# Designing a minibinder against a Bacteroidota single-stranded DNA-binding protein

The target is single-stranded DNA-binding protein from Bacteroidota: MMNLRNRVQLIGNLGATPKIREFESGKKMARFSVATNSLEKRNGKFEKTVNWYNVTAWGKSAEIAEQKLSKGSEVIIEGKLVSNTYTDGDGNLRKVYEILAESLLYRNIKSAIAKLESSENKTRA

The starting minibinder is: MEFTEKELDEFNEIFFEYKDEGIFEALEKGIDEKFFSFRLKSSPNILFQGIYKRDGDILTFSVKGYYLEDLKKGKKPKPIYSYELKINLLNY

Predicted complex (target, then binder):
């Protein structure tokens, strides 16, 4: 059952290849950023803006990210907003926010090629 | 349901094609609703049934998966997979 009190859905593209970390326990983690497009109202006009979100994935989702994602990959992420507190090198507490992926869908290579070919045909028509 | 790597890759190929279609049909053709279905080569015993539907600027995709055996029984089958995606067409 989905937790409706803390649910995030992101659709967008990766900024860079995911960074992968394997732990001694055998757990795998992936981290990457996702660019999303949005329409925002500014000074009475609508403008398209790009927002970046940091995503962390574990286990199977991390394996998918490692194997299937690279810079520019289109993804659909279902997850939740989490905050983490850590102590920096100066002893100061820091709070960071990220999306914890619970489900990860990706556009595979065949679908990406088909989309590019369709876009080229429309532009030339 | 938990996809194998092959099942997930096949699902994504098909689903993203319907995602592209739904956006195009809503924006360029004014088609607001379509039912669709598909099966995966790696799991032919599962039927995925979906719909995309537009309400204003929001296009919603809903996909449910069922074992074919459960559908043959004709009762209220429980989906083994359920997924919903909402897209704001203004972003496209």

All structures and binding effects described here are computed, not measured.

1. The binder's first helix receives isoleucine in place of Leu8, which rests against target Ile64 and Tyr106, and leucine in place of Phe24, which meets target Lys122. Predicted binding is far weaker, and the design finds no reliable placement. Isoleucine's branching near the backbone may suit this helical site poorly, though either substitution could be responsible.

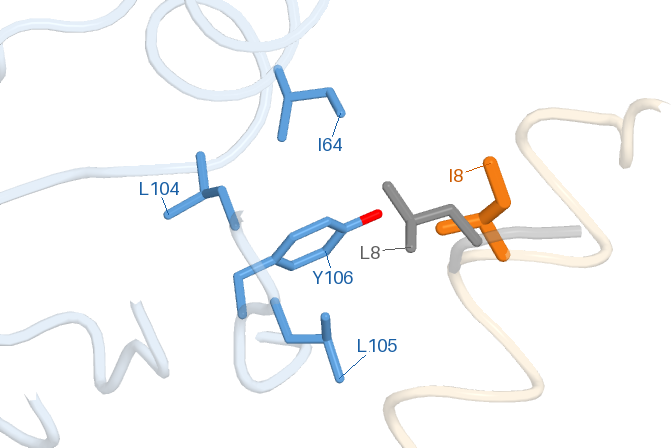
Isoleucine in place of binder Leu8 near target Ile64, Leu104, Leu105 and Tyr106, with the old side chain gray, the new one orange and the target blue. The close-ups each come from a single predicted structure, whose polar contacts are dashed; the text follows the consensus of the predictions, so the two can differ.

2. Tyrosine replaces helical Lys19, which forms a salt bridge with target Glu74 and touches Ile76, but sits near the like-charged Arg107. Lysine also replaces Glu84, whose backbone in the fourth strand hydrogen-bonds to target Gln9. Predicted binding is stronger, making this the current lead. Tyr19 only grazes target Ile11, Glu74, Ile76 and Arg107, and Lys84 brushes Glu78. Relief of charge repulsion at either position could explain the gain.

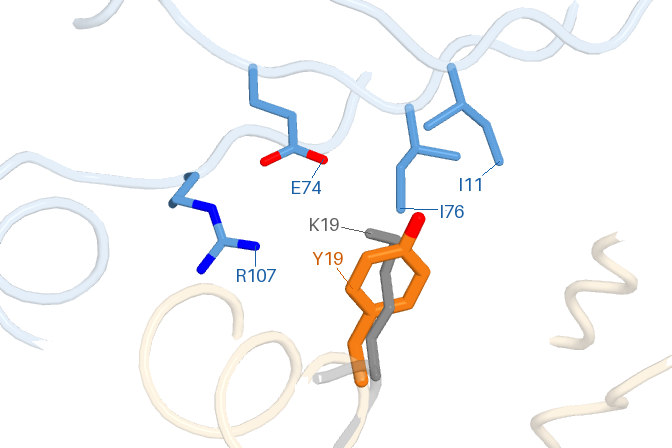
Tyrosine in place of binder Lys19, with target Ile11, Glu74, Ile76 and Arg107.

3. Aspartate goes in for Phe11, which skims target Leu105, and tryptophan for Glu13, which pairs with target Lys110. By the score this design is far inferior, with no dependable binding mode. A charge beside a hydrophobic residue and a lost salt bridge are both plausible costs.

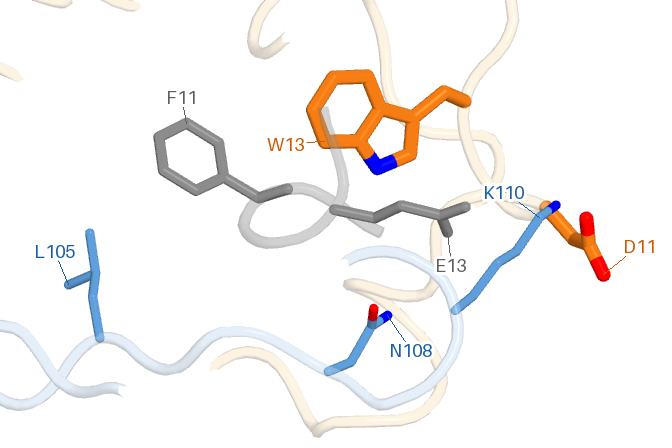
Binder Trp13 and Asp11 overlaid on the earlier pose, near target Leu105, Asn108 and Lys110.

4. This design has isoleucine in place of Phe11, beside target Leu105, and glutamate in place of Asp20, the helix's salt-bridge partner for target Arg107. Predicted binding weakens sharply and the docking becomes uncertain. Since glutamate keeps the charge, I suspect the missing ring, although the longer acid could also fit badly.

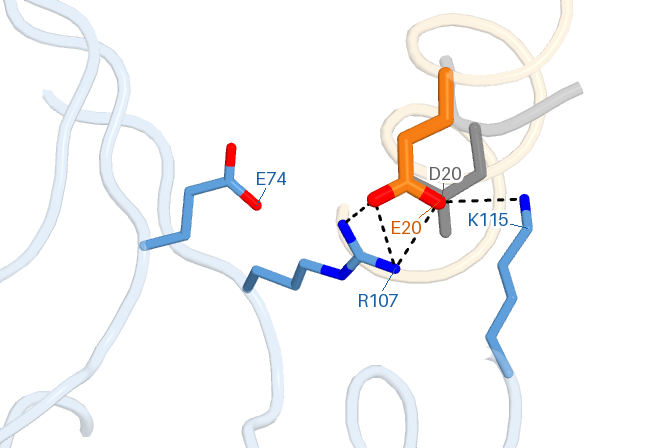
Glutamate in place of binder Asp20, with target Glu74, Arg107 and Lys115.

5. Glutamine replaces both Asn12, which lies against target Leu105 and Tyr106, and strand residue Lys86, whose backbone bonds to target Gln9. The result is far inferior by the score. Gln86 keeps that bond and Gln12 hydrogen-bonds to Tyr106, but binder Leu8 loses Tyr106 and Asp9 loses its salt bridge to target Lys68. The longer side chain at position 12 may be levering the helix away.

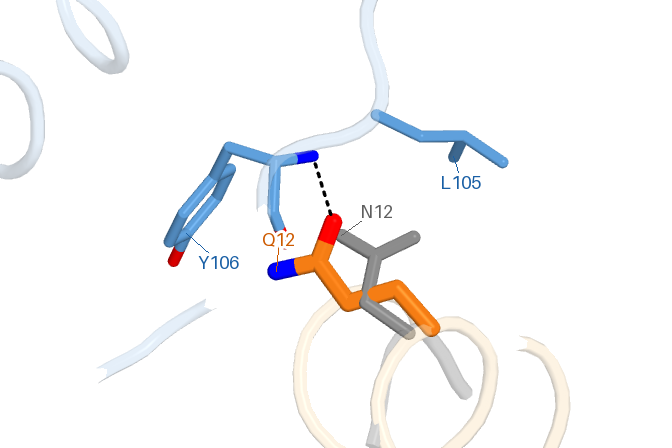
Glutamine in place of binder Asn12, with target Leu105 and Tyr106.

6. Arginine takes the place of Tyr92, the last residue of the binder, which lightly touches target Ile11. Predicted binding is weaker. Arg92 finds no lasting partner, and although binder Ile87 now reaches Ile11, the ring probably suits this hydrophobic spot better than a charge.

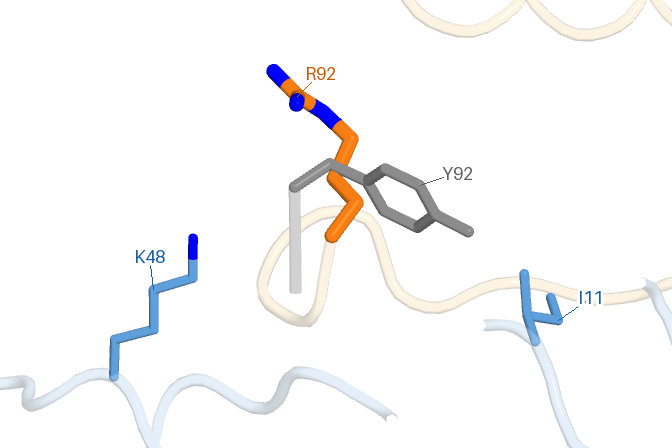
Arginine in place of binder Tyr92, with target Ile11 and Lys48.

7. Serine is tried in place of Asn12, against target Leu105 and Tyr106. This design is superior by the score and becomes the current lead. Ser12 hydrogen-bonds to the Tyr106 backbone, while binder Phe11 settles against Leu105 and Asp9 against Tyr106, though Asp9 gives up some hydrogen bonding. A small polar side chain seems to let the helix sit closer.

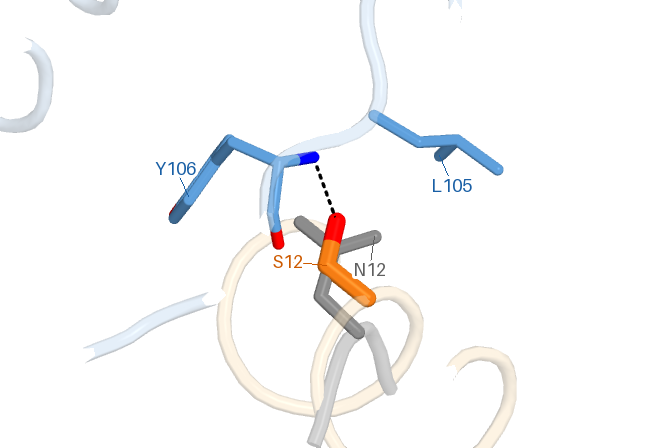
Serine in place of binder Asn12, with target Leu105 and Tyr106.

8. The helix takes methionine in place of Glu5, which touches target Ile64, and alanine in place of Glu17, which has no consistent partner. Predicted binding strengthens, and both substitutions enter the current lead. Met5 spreads across target Glu63, Ile64 and Lys68, while Ala17 stays clear of the target; binder Glu13 loses its salt bridge to Lys110. Added hydrophobic contact and alanine's preference for helices could each contribute.

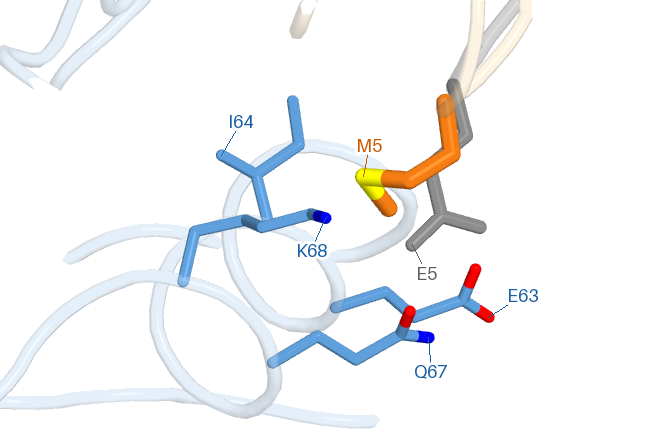
Methionine in place of binder Glu5, with target Glu63, Ile64, Gln67 and Lys68.

9. Tryptophan replaces Phe11, against target Leu105, and phenylalanine replaces Leu85, which reaches from the fourth strand to target Gln9, Ile11 and Ile76. Predicted binding is much weaker. Both new rings keep the same partners, so the contacts do not explain the loss; one or both may simply be too bulky.

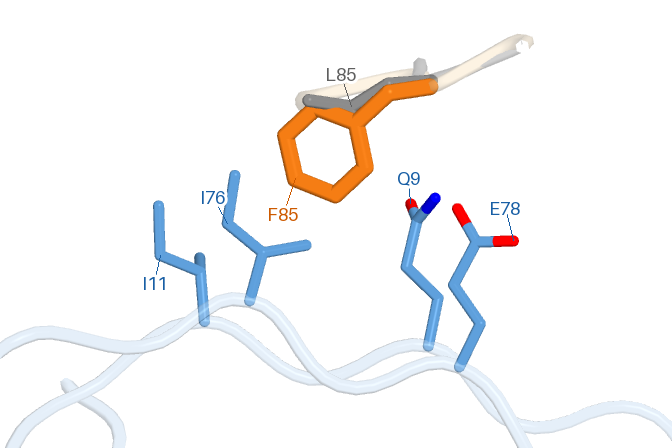
Phenylalanine in place of binder Leu85, with target Gln9, Ile11, Ile76 and Glu78.

10. Next comes tyrosine in place of Phe24, which leans on target Lys122. Predicted binding is essentially unchanged, and the current lead stands. Tyr24 makes the same contact, and its hydroxyl apparently adds little.

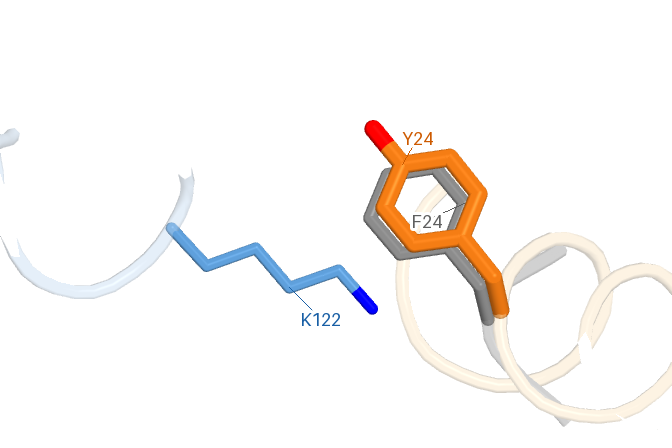
Tyrosine in place of binder Phe24, with target Lys122.

11. Glutamine replaces Glu2, a loop residue touching target Lys60, and valine replaces Asp9, which forms a salt bridge with target Lys68 and hydrogen bonds with Tyr106 and Asn108. The design is inferior by the score. Gln2 lets go of the target, and Val9 only brushes Ile64, Lys68 and Tyr106. Losing the aspartate's polar network is the likelier cause, although it is not tested alone.

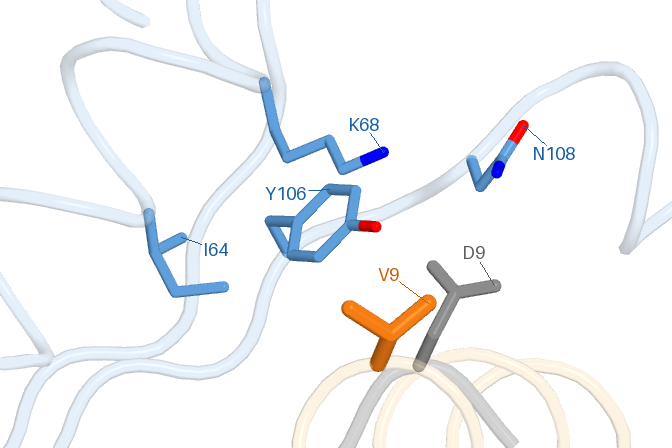
Valine in place of binder Asp9, with target Ile64, Lys68, Tyr106 and Asn108.

12. Methionine stands in for Glu13, beside target Asn108 and Lys110, and glutamine for Phe16, whose ring contacts target Glu74, Ile76, Leu105, Tyr106 and Arg107. Predicted binding is far weaker, with no convincing arrangement of the complex. Removing so central a ring probably undermines the helix's seat, though Met13 may share the blame.

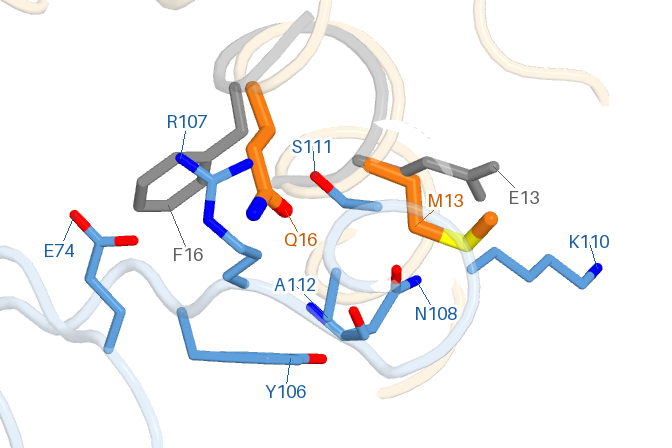
Binder Gln16 and Met13 overlaid on the earlier pose, near target Glu74, Tyr106, Arg107, Asn108, Lys110, Ser111 and Ala112.

13. Arginine alone replaces Leu85, against target Gln9, Ile11 and Ile76. By the score, the design is greatly inferior. Arg85 bonds to the Gln9 backbone and still touches Ile11, but leaves Ile76, and binder Tyr83 shifts from Leu105 to Ile76. This hydrophobic patch appears to favor a compact aliphatic side chain.

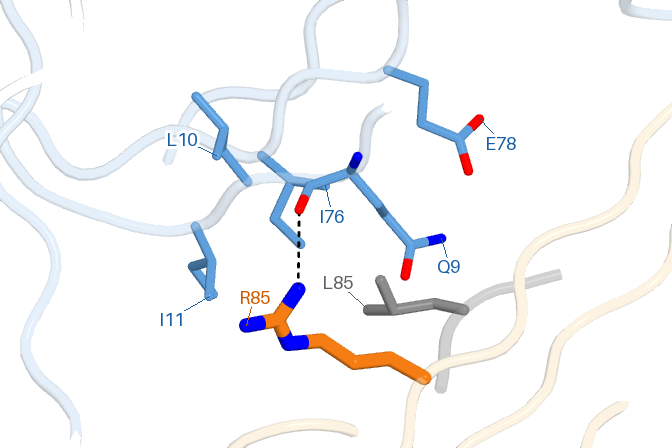
Arginine in place of binder Leu85, with target Gln9, Leu10, Ile11, Ile76 and Glu78.

14. Lysine returns in place of Tyr19, which grazes target Ile11, Glu74 and Arg107. Predicted binding is about level, so the current lead keeps tyrosine. Lys19 touches Ile11 and Ile76 and regains the Glu74 salt bridge, perhaps offset by repulsion from Arg107. This hints that Lys84 mattered more in design 2, although the surrounding sequence has since changed.

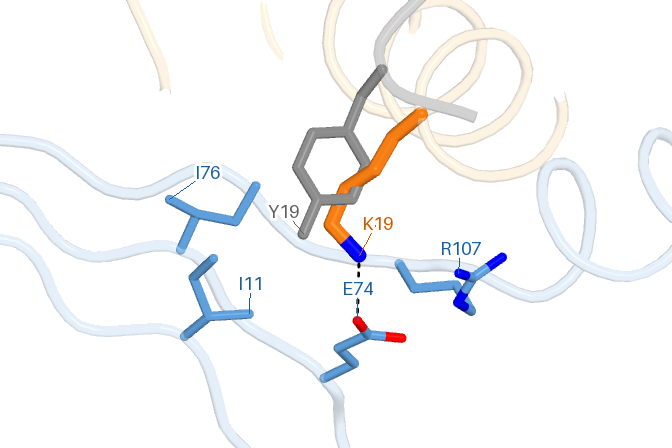
Lysine in place of binder Tyr19, with target Ile11, Glu74, Ile76 and Arg107.

15. Phenylalanine replaces Tyr83, a fourth-strand residue lying against target Leu105. The score is comparable, and the substitution is not kept. Phe83 contacts both Ile76 and Leu105, while binder Phe15 loses Leu105. The hydroxyl looks dispensable.

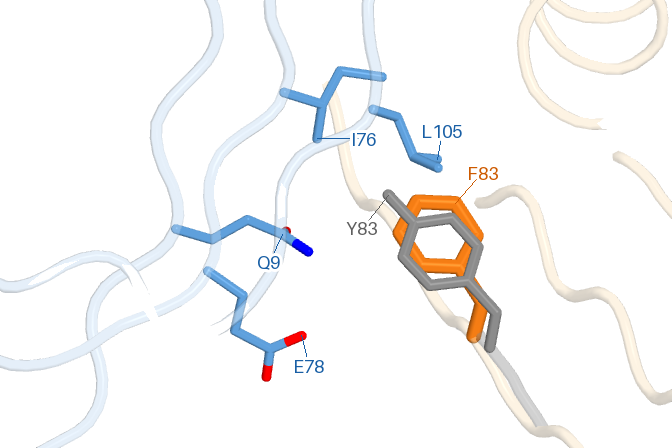
Phenylalanine in place of binder Tyr83, with target Gln9, Ile76, Glu78 and Leu105.

16. Glutamate replaces both Met5, which covers target Glu63, Ile64 and Lys68, and Phe24, beside target Lys122. Predicted binding hardly moves, and the current lead stays. Glu5 touches Ile64 and hydrogen-bonds to Gln67 but approaches the like-charged Glu63, while binder Glu24 and Glu28 form salt bridges with Lys122. Either both positions are tolerant, or a gain at one masks a loss at the other.

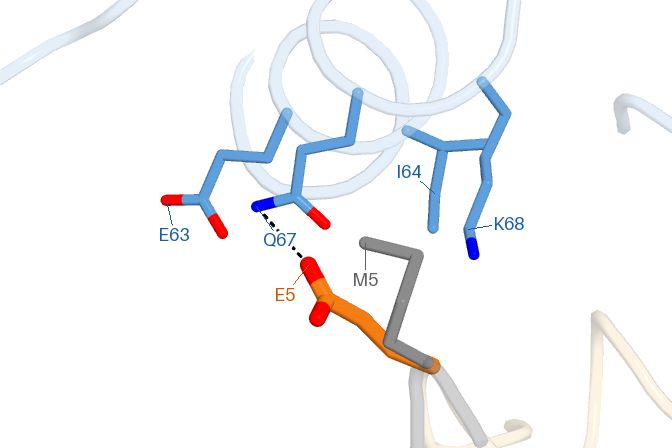
Glutamate in place of binder Met5, with target Glu63, Ile64, Gln67 and Lys68.

The best overall is design 8, which carries Met5, Ser12, Ala17, Tyr19 and Lys84 and is predicted to bind far more strongly than the start: MEFTMKELDEFSEIFFAYYDEGIFEALEKGIDEKFFSFRLKSSPNILFQGIYKRDGDILTFSVKGYYLEDLKKGKKPKPIYSYKLKINLLNY

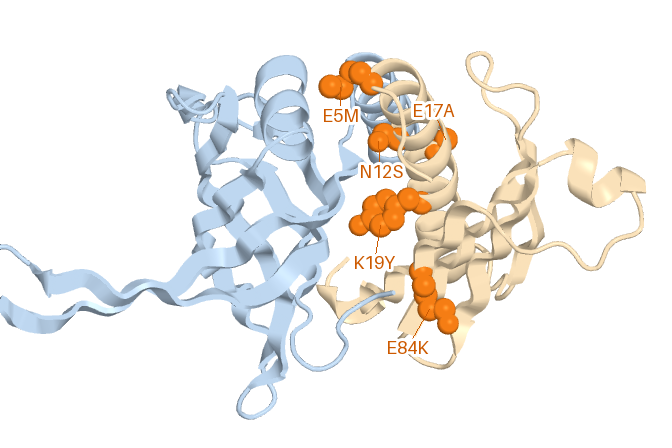
The final complex, with the target pale blue, the binder pale orange and the substituted side chains as orange spheres.

The predictions favor a helix and a strand that together cover the target's hydrophobic Ile11, Ile76, Leu105 and Tyr106. On the helix, they favor Leu8 against target Ile64 and Tyr106, aromatic Phe11, Phe15 and Phe16 around Leu105, and a small hydrogen-bonding residue at position 12 facing the Tyr106 backbone. Acidic Asp9, Glu13 and Asp20 complement target Lys68, Lys110 and Arg107. On the strand, the preference is for a ring at position 83 and leucine at 85, with the backbone of residue 86 bonding to target Gln9.

The clearest things to avoid are arginine at binder positions 85 and 92. Paired substitutions also argue, less directly, against disturbing Leu8, Asp9, Phe11 or Phe16, or enlarging residues 12 and 85. Binder positions 19 and 24, and perhaps 5, leave more freedom, with both charged and uncharged side chains giving similar predicted binding.